# A nanobody against a glycine betaine transporter substrate-binding protein

The target was the ABC-type glycine betaine transport system substrate-binding domain-containing protein of Enterobacterales, possibly a single domain of it.

Target sequence: MRLTSRLLGLLSATLLFTASVHAAPLILATKSFTEQHILSALTVQYLQKKGFQVQPQTNIATVISRNAMINKQVDMTWEYTGTSLIIFNHIKERMTPEQSYETVKRLDAKHGLVWLKPADMNNTYAFAMQRKRAEDEHINTMTF

Starting nanobody, numbered sequentially: EVQLVESGGGLVQAGGSLRLSCVASGIDVSKRLLAWYRQPPGNERDWVATIFGELDVYADSVKGRFTVSRDNAKNTLYLQMNSLEPEDTATYYCWDMKGNIWGQGTLVTVSS

In silico complex, binder last:
């Protein structure tokens, strides 16, 4: 009769063990050119203010960055929507920047990637994340 | 039409301070990603600092010595440069990322 009360107490104590353990660092693939380093530095500061650790990995070429995200070796990157549209999704049709973003967002979702478009920062770049990591960390927007 | 106009450059002794200004027109500095770059004599243009929203980020070579800020009422971007070194000698430019617009630059010379 008292064994059930101890099991309930253990479950309650387990629920009180809200681990304050920080999640593994978010890995940010960063290409070698200056705009990538600026966006990386802003992203690091933004996410650190929200309680995340971020590790940029520098000098990561575009194709390597894409494959690493699909294979869950990096979590996020800044990428040209036109590169994903043309190089990765093989779409040759001319599109407006907005059409390109929406098309890439739809097509890349099938590869486990999510695209986030921050407000009016840059018309040619958008932020891509590995979907499972974005969901696990509750990252739905990038609003600097 | 977007225009950026830098000023405040000049000759300063090593260890001294300068404040650069970049007056913007045609944009609202409070809503833009703005940066300072510099071009040392005979070298390529290097990133110095960026401000966007409440975030400010710096190149390692200037961290702790330089501060980027803005005055939204004056639509002006600033670069406060302290503890200047001869290696800081360069033409300094402000840059608007969205428009890809550069100012004309202002020369800073740091003498030993």
């Amino acid at each position: 009769m008292r064994l059930t009360s101890r099991l309930l107490g253990l479950l309650s104590a387990t629920l009180l063990f809200t681990a304050s353990v920080h999640a593994a660092p978010l890995i940010l693939a960063t290409k070698s050119f200056t705009e990538q380093h600026i966006l990386s530095a802003l992203t690091v500061q933004y996410l650190q203010k929200k309680g995340f650790q971020v590790q940029p990995q520098t000098n990561i070429a575009t194709v390597i960055s894409r494959n690493a995200m699909i294979n869950k070796q990096v979590d996020m990157t800044w990428e040209y929507t036109g590169t994903s549209l043309i190089i990765f999704n093989h779409i040759k049709e001319r599109m407006t920047p907005e059409q390109s973003y929406e098309t890439v967002k739809r097509l890349d979702a099938k590869h486990g990637l999510v695209w986030l478009k921050p407000a009016d920062m840059n018309n040619t770049y958008a932020f891509a994340m590995q979907r499972k990591r974005a969901e696990d960390e509750h990252i739905n927007t990038m609003t600097f | 039409e977007v225009q950026l106009v830098e000023s405040g450059g000049g000759l300063v002794q090593a260890g001294g301070s300068l404040r650069l200004s970049c007056v913007a027109s045609g944009i609202d500095v409070s809503k833009r990603l703005l940066a300072w770059y510099r071009q040392p004599p005979g070298n390529e243009r290097d990133w110095v600092a960026t401000i966007f929203g409440e975030l400010d980020v710096y190149a390692d070579s200037v961290k702790g010595r330089f501060t980027v800020s803005r005055d939204n009422a004056k639509n002006t971007l600033y670069l406060q440069m302290n503890s200047l070194e001869p290696e800081d000698t360069a033409t300094y430019y402000c840059w608007d990322m969205k428009g890809n617009i550069w100012g004309q630059g202002t020369l800073v010379t740091v003498s030993s």

All structures and binding outcomes described here were predicted from modelled complexes, not measured.

## CDR3 and CDR2 against the target's loops and helices

The first candidate carried M97→K in CDR3, where the methionine had rested against target N122. Compared with the reference (the best design so far, initially the starting nanobody), it showed essentially no change in predicted affinity. K97 formed a salt bridge with target E35, but the N122 contact was lost, as was that of binder L33 with target L42. Gains and losses may have cancelled.

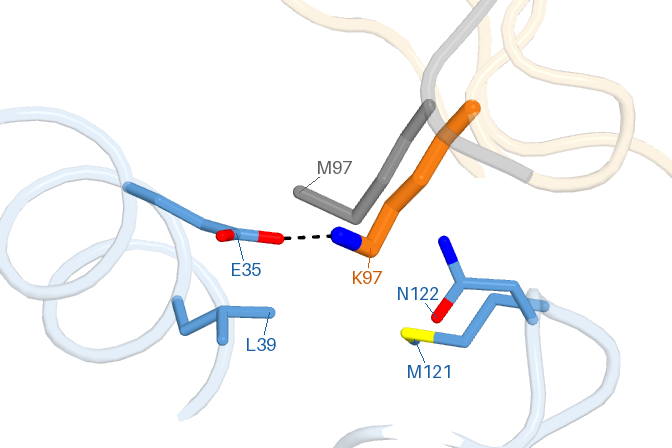
M97→K near target E35, L39, M121 and N122, with the old side chain gray, the new one orange and target residues blue. The close-ups each come from a single predicted structure, whose polar contacts are dashed; some don't hold up in repeat predictions, and the text doesn't count them.

L55→I/V57→S altered CDR2, where L55 had lain against target L42, Q45, Y46, K49 and F144, and V57 against A41, L42 and Q45. There was reason to expect much weaker binding, and no reliable complex emerged. Branching closer to the backbone at 55, or the loss of nonpolar surface at 57, could have spoiled the fit, but the effects could not be separated.

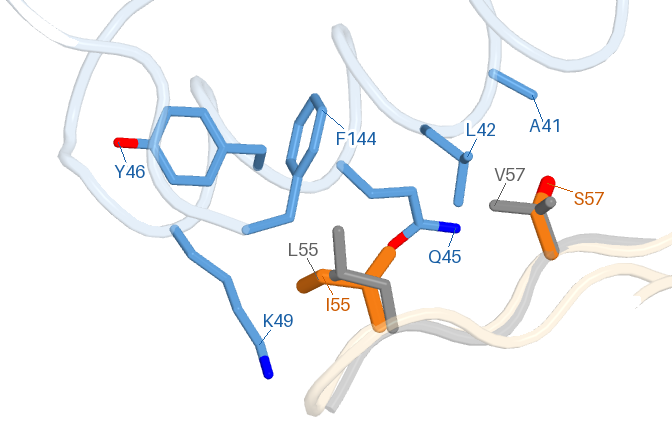
L55→I/V57→S with target A41, L42, Q45, Y46, K49 and F144.

F52→Y added a hydroxyl to a CDR2 ring that touched target M121 and F144. Predicted affinity turned out higher, and this candidate became the reference. Y52 kept both partners and also reached target L42, while binder M97 gained contact with target L39 and binder K98 with target N123. Tyrosine probably preserved the aromatic packing while filling the site more completely.

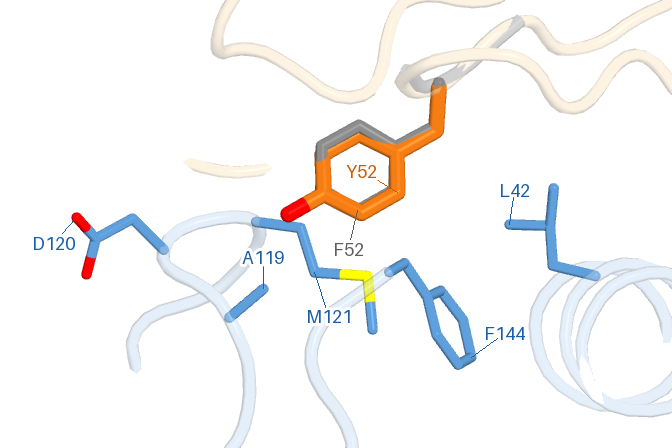
F52→Y among target L42, A119, D120, M121 and F144.

V57→I enlarged the valine lying on target A41, L42 and Q45. The modelled interface bound worse. Isoleucine reached target I38 but no longer touched Q45, suggesting that the extra carbon disturbed an already close fit against the helix.

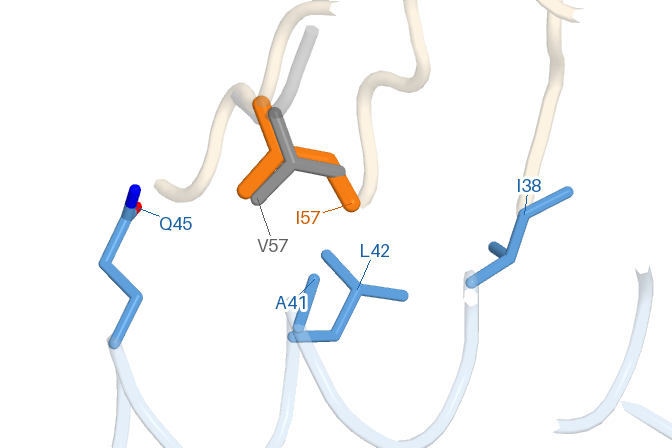
V57→I beside target I38, A41, L42 and Q45.

D56→L/K98→E changed both loops. Binder D56 had made a backbone hydrogen bond to target Q45, and K98 had leaned on target N122 and N123. Against the reference, predicted binding was judged far worse, with no dependable pose. Both substitutions changed the charge, and neither could be blamed individually.

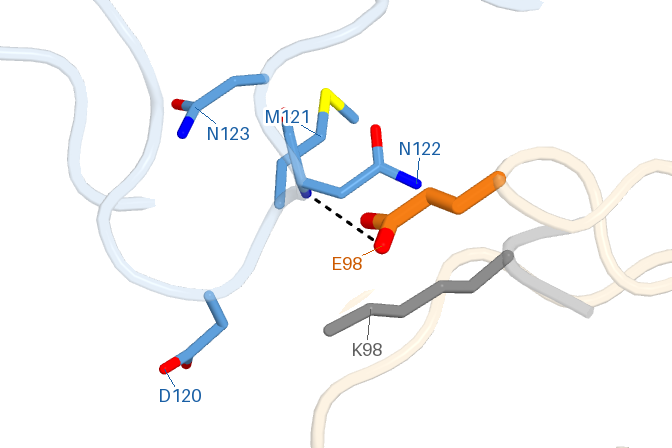
The K98→E substitution near target D120, M121, N122 and N123.

L55→M/V57→E returned to the CDR2 pair covering the target helix from A41 to K49, along with F144. The candidate showed a large loss of predicted affinity and could not be placed on the target with confidence. A carboxylate beside target A41 and L42 would plausibly be costly to strip of water, although the flexible methionine may also have contributed.

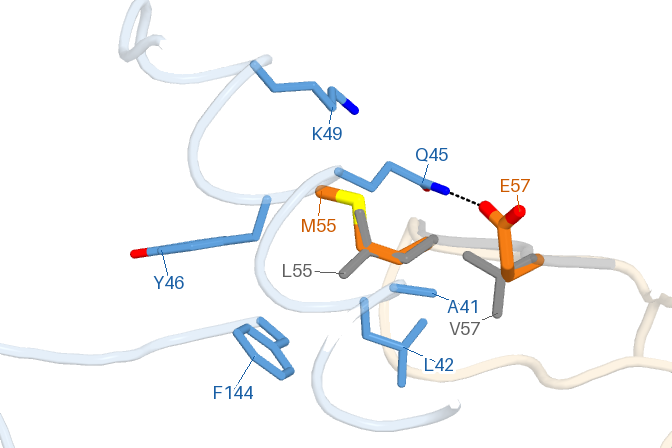
L55→M/V57→E with target A41, L42, Q45, Y46, K49 and F144.

## CDR3 and the target loop around N122

K98→D reversed the charge of the residue touching target N122 and N123. Binding was expected to be neither stronger nor weaker, and the reference was retained. D98 kept only the N122 contact. Elsewhere, binder Y52 reached target P118, binder M97 exchanged target L39 for M121, and binder L33 left M121. A positive charge at 98 appeared dispensable in this setting.

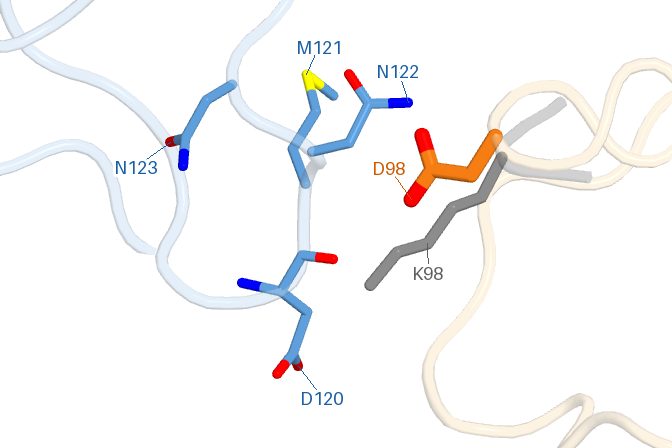
K98→D beside target D120, M121, N122 and N123.

M97→D replaced a methionine that now rested on target L39. Computed affinity turned out far higher, making this candidate the reference. D97 settled against target N122, hydrogen-bonded with it through backbone groups, and formed a hydrogen bond to target Y125. Binder K98 shifted from target N123 toward D120, and binder W95 lost contact with target E35.

The aspartate lay close to the like charge of E35, yet did much better than the lysine that had paired with it. Well-aligned hydrogen bonds from a short side chain apparently mattered more here than complementary charge.

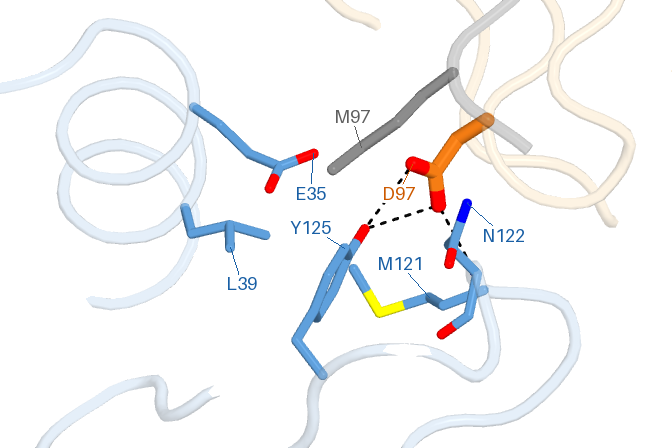
M97→D among target E35, L39, M121, N122 and Y125.

## The CDR2 turn

D56→Y put an aromatic ring on the residue whose backbone bonded to target Q45. In the model, this interface bound worse. The hydrogen bond persisted and the ring found no partner, so the contacts did not explain the decline.

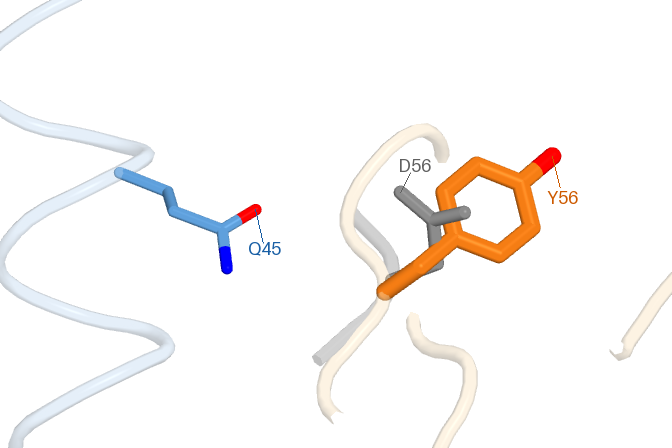
D56→Y beside target Q45.

D56→T tried a small, uncharged side chain at the same Q45-bonded position. Its predicted binding was judged worse than that of the reference. The bond again survived, and binder Y52 gained contact with target L42, but binder T50 left L42 and the backbone of binder E54 lost its hydrogen bond to target K49. The turn may have settled less favorably without the aspartate.

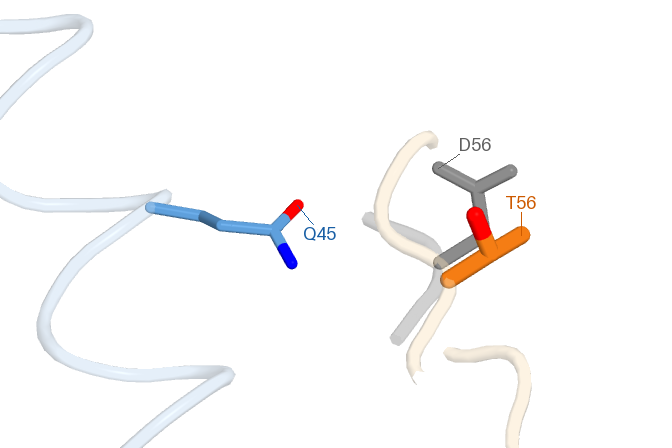
D56→T beside target Q45.

G53→R/D56→T combined that threonine with a substitution at a glycine that had only grazed target F144. This candidate showed a gain in predicted affinity and was carried forward with both changes. R53 formed a salt bridge with target D120, which binder K98 relinquished, and lay against F144. Binder D97 also packed against target Y125, and the shifts seen with T56 recurred.

Because D56→T alone had been unfavorable, the gain could be attributed to the arginine. Its long side chain probably supplied both packing surface and a well-placed charge.

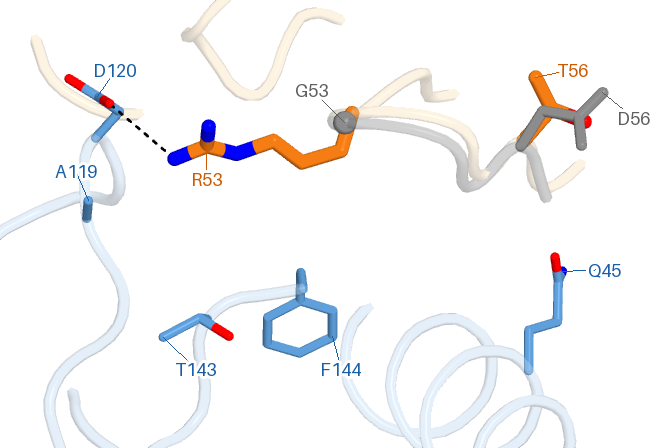
G53→R/D56→T with target Q45, A119, D120, T143 and F144.

## The polar site at Y125 and the helix face

D97→G removed the binder side chain that sat against target N122 and Y125, amid hydrogen bonds to both. Much weaker binding was predicted. Glycine merely brushed target M121 and N122. Binder K98 moved from target M121 to N123 and took the D120 salt bridge back from binder R53. Relief from the repulsion by target E35 apparently could not compensate for the lost hydrogen bonds.

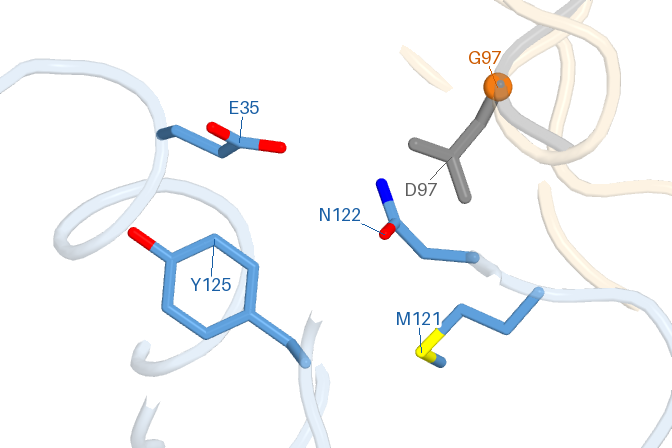
D97→G near target E35, M121, N122 and Y125.

V57→L lengthened the residue that, in this reference, touched target A41 and L42. Predicted affinity turned out far lower. Like isoleucine, leucine extended to target I38, but binder Y52 lost target L42 and binder K31 lost target D120. Both results suggested that extra bulk at 57 displaced the binder instead of filling a cavity.

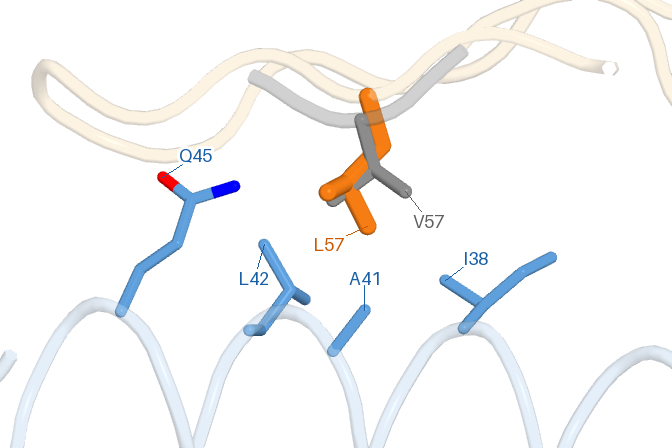
V57→L beside target I38, A41, L42 and Q45.

T50→D/R53→Q changed the threonine lying on target I38 and the arginine engaging target D120 and F144. The interface was computed to bind far worse, and no convincing pose was found. The candidate both put a charge beside a nonpolar residue and gave up a salt bridge, so either substitution could have been responsible.

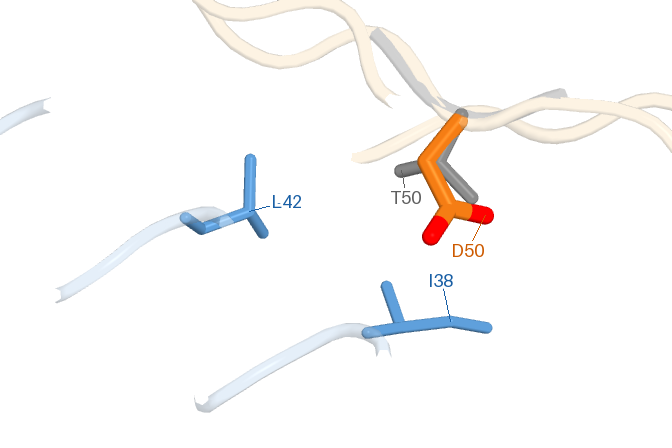
T50→D near target I38 and L42, with the variant laid onto the earlier design's pose.

## CDR1 and the margins of CDR2

T56→I replaced a hydroxyl-bearing side chain with a nonpolar one at the position bonded through its backbone to target Q45. Predicted binding was judged about equivalent, so the reference kept its threonine. The hydrogen bond remained and no contact was added, consistent with a side chain pointing away from the target.

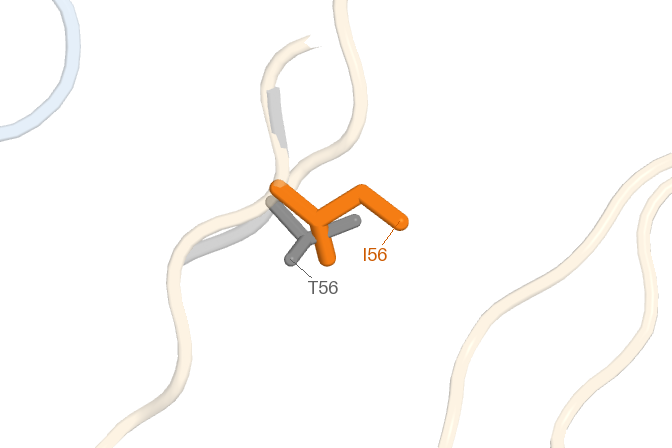
T56→I, with no target residue close enough to be drawn.

L33→D introduced a charge in CDR1, where the leucine had touched target M121. The candidate showed a large drop in predicted affinity and yielded no reliable complex. Aspartate probably removed useful hydrophobic packing and left a poorly solvated charge beside the methionine.

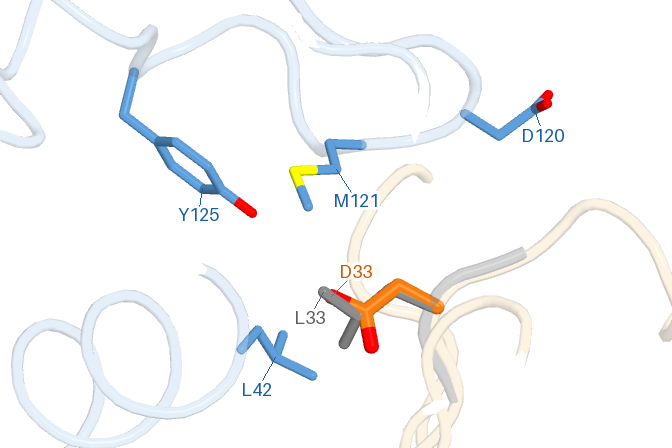
L33→D near target L42, D120, M121 and Y125, with the variant laid onto the earlier design's pose.

E54→L replaced a CDR2 glutamate that made only glancing contact with target K49. There was reason to expect weaker binding. Leucine scarcely touched K49 either, and binder D97 lost its packing against target Y125. A longer-range attraction between glutamate and lysine may have been forfeited, though the direct contacts offered little explanation.

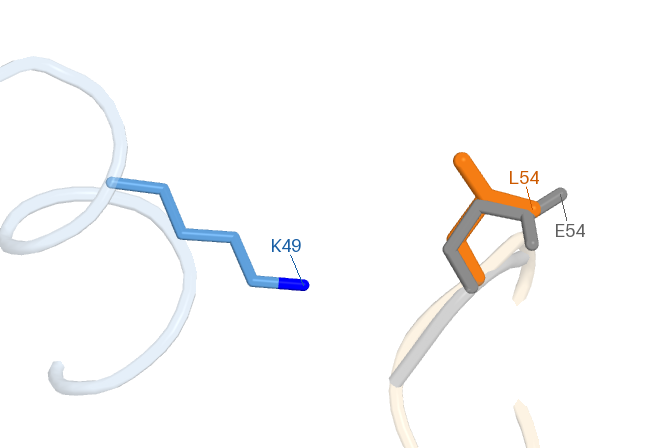
E54→L beside target K49.

## The assembled interface

The best design carried F52→Y/G53→R/D56→T/M97→D. It was predicted to bind far better than the starting nanobody, through a confidently modelled interface.

Final sequence: EVQLVESGGGLVQAGGSLRLSCVASGIDVSKRLLAWYRQPPGNERDWVATIYRELTVYADSVKGRFTVSRDNAKNTLYLQMNSLEPEDTATYYCWDDKGNIWGQGTLVTVSS

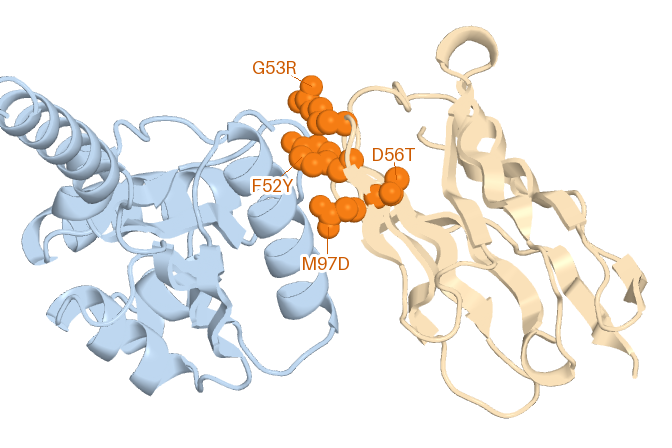
The whole final complex, with the target pale blue, the binder pale orange and the side chains that differ from the start as orange spheres.

On the target's helical face, the predictions favored closely fitted, uncharged side chains. Binder W47 covered target T34 and I38, with T50 also on I38. Binder L55 lay across target L42, Q45, Y46 and F144, and binder V57 on A41 and L42. Valine was preferred to larger side chains at 57, and L55 was replaced only in unfavorable pairs. Position 56 contacted the target through its backbone, although aspartate did better there than tyrosine or threonine when each was tried alone.

Along the target's loops, the predictions favored aspartate at binder position 97 for hydrogen bonds with target N122 and Y125, and arginine at 53 for target D120 and F144. Tyrosine at 52 joined target L42, M121 and F144, and in the final model it also hydrogen-bonded to the backbone of target A119. Leucine at 33 suited target M121, glutamate was preferred to leucine at 54, and position 98 tolerated aspartate where it was tested.

The changes to avoid, according to these predictions, were extra bulk at binder position 57, loss of the side chain at 97, and an acidic residue at 33. Acidic residues at 50 and 57, beside the nonpolar helix face, were also suspect, though they were tested only alongside other substitutions.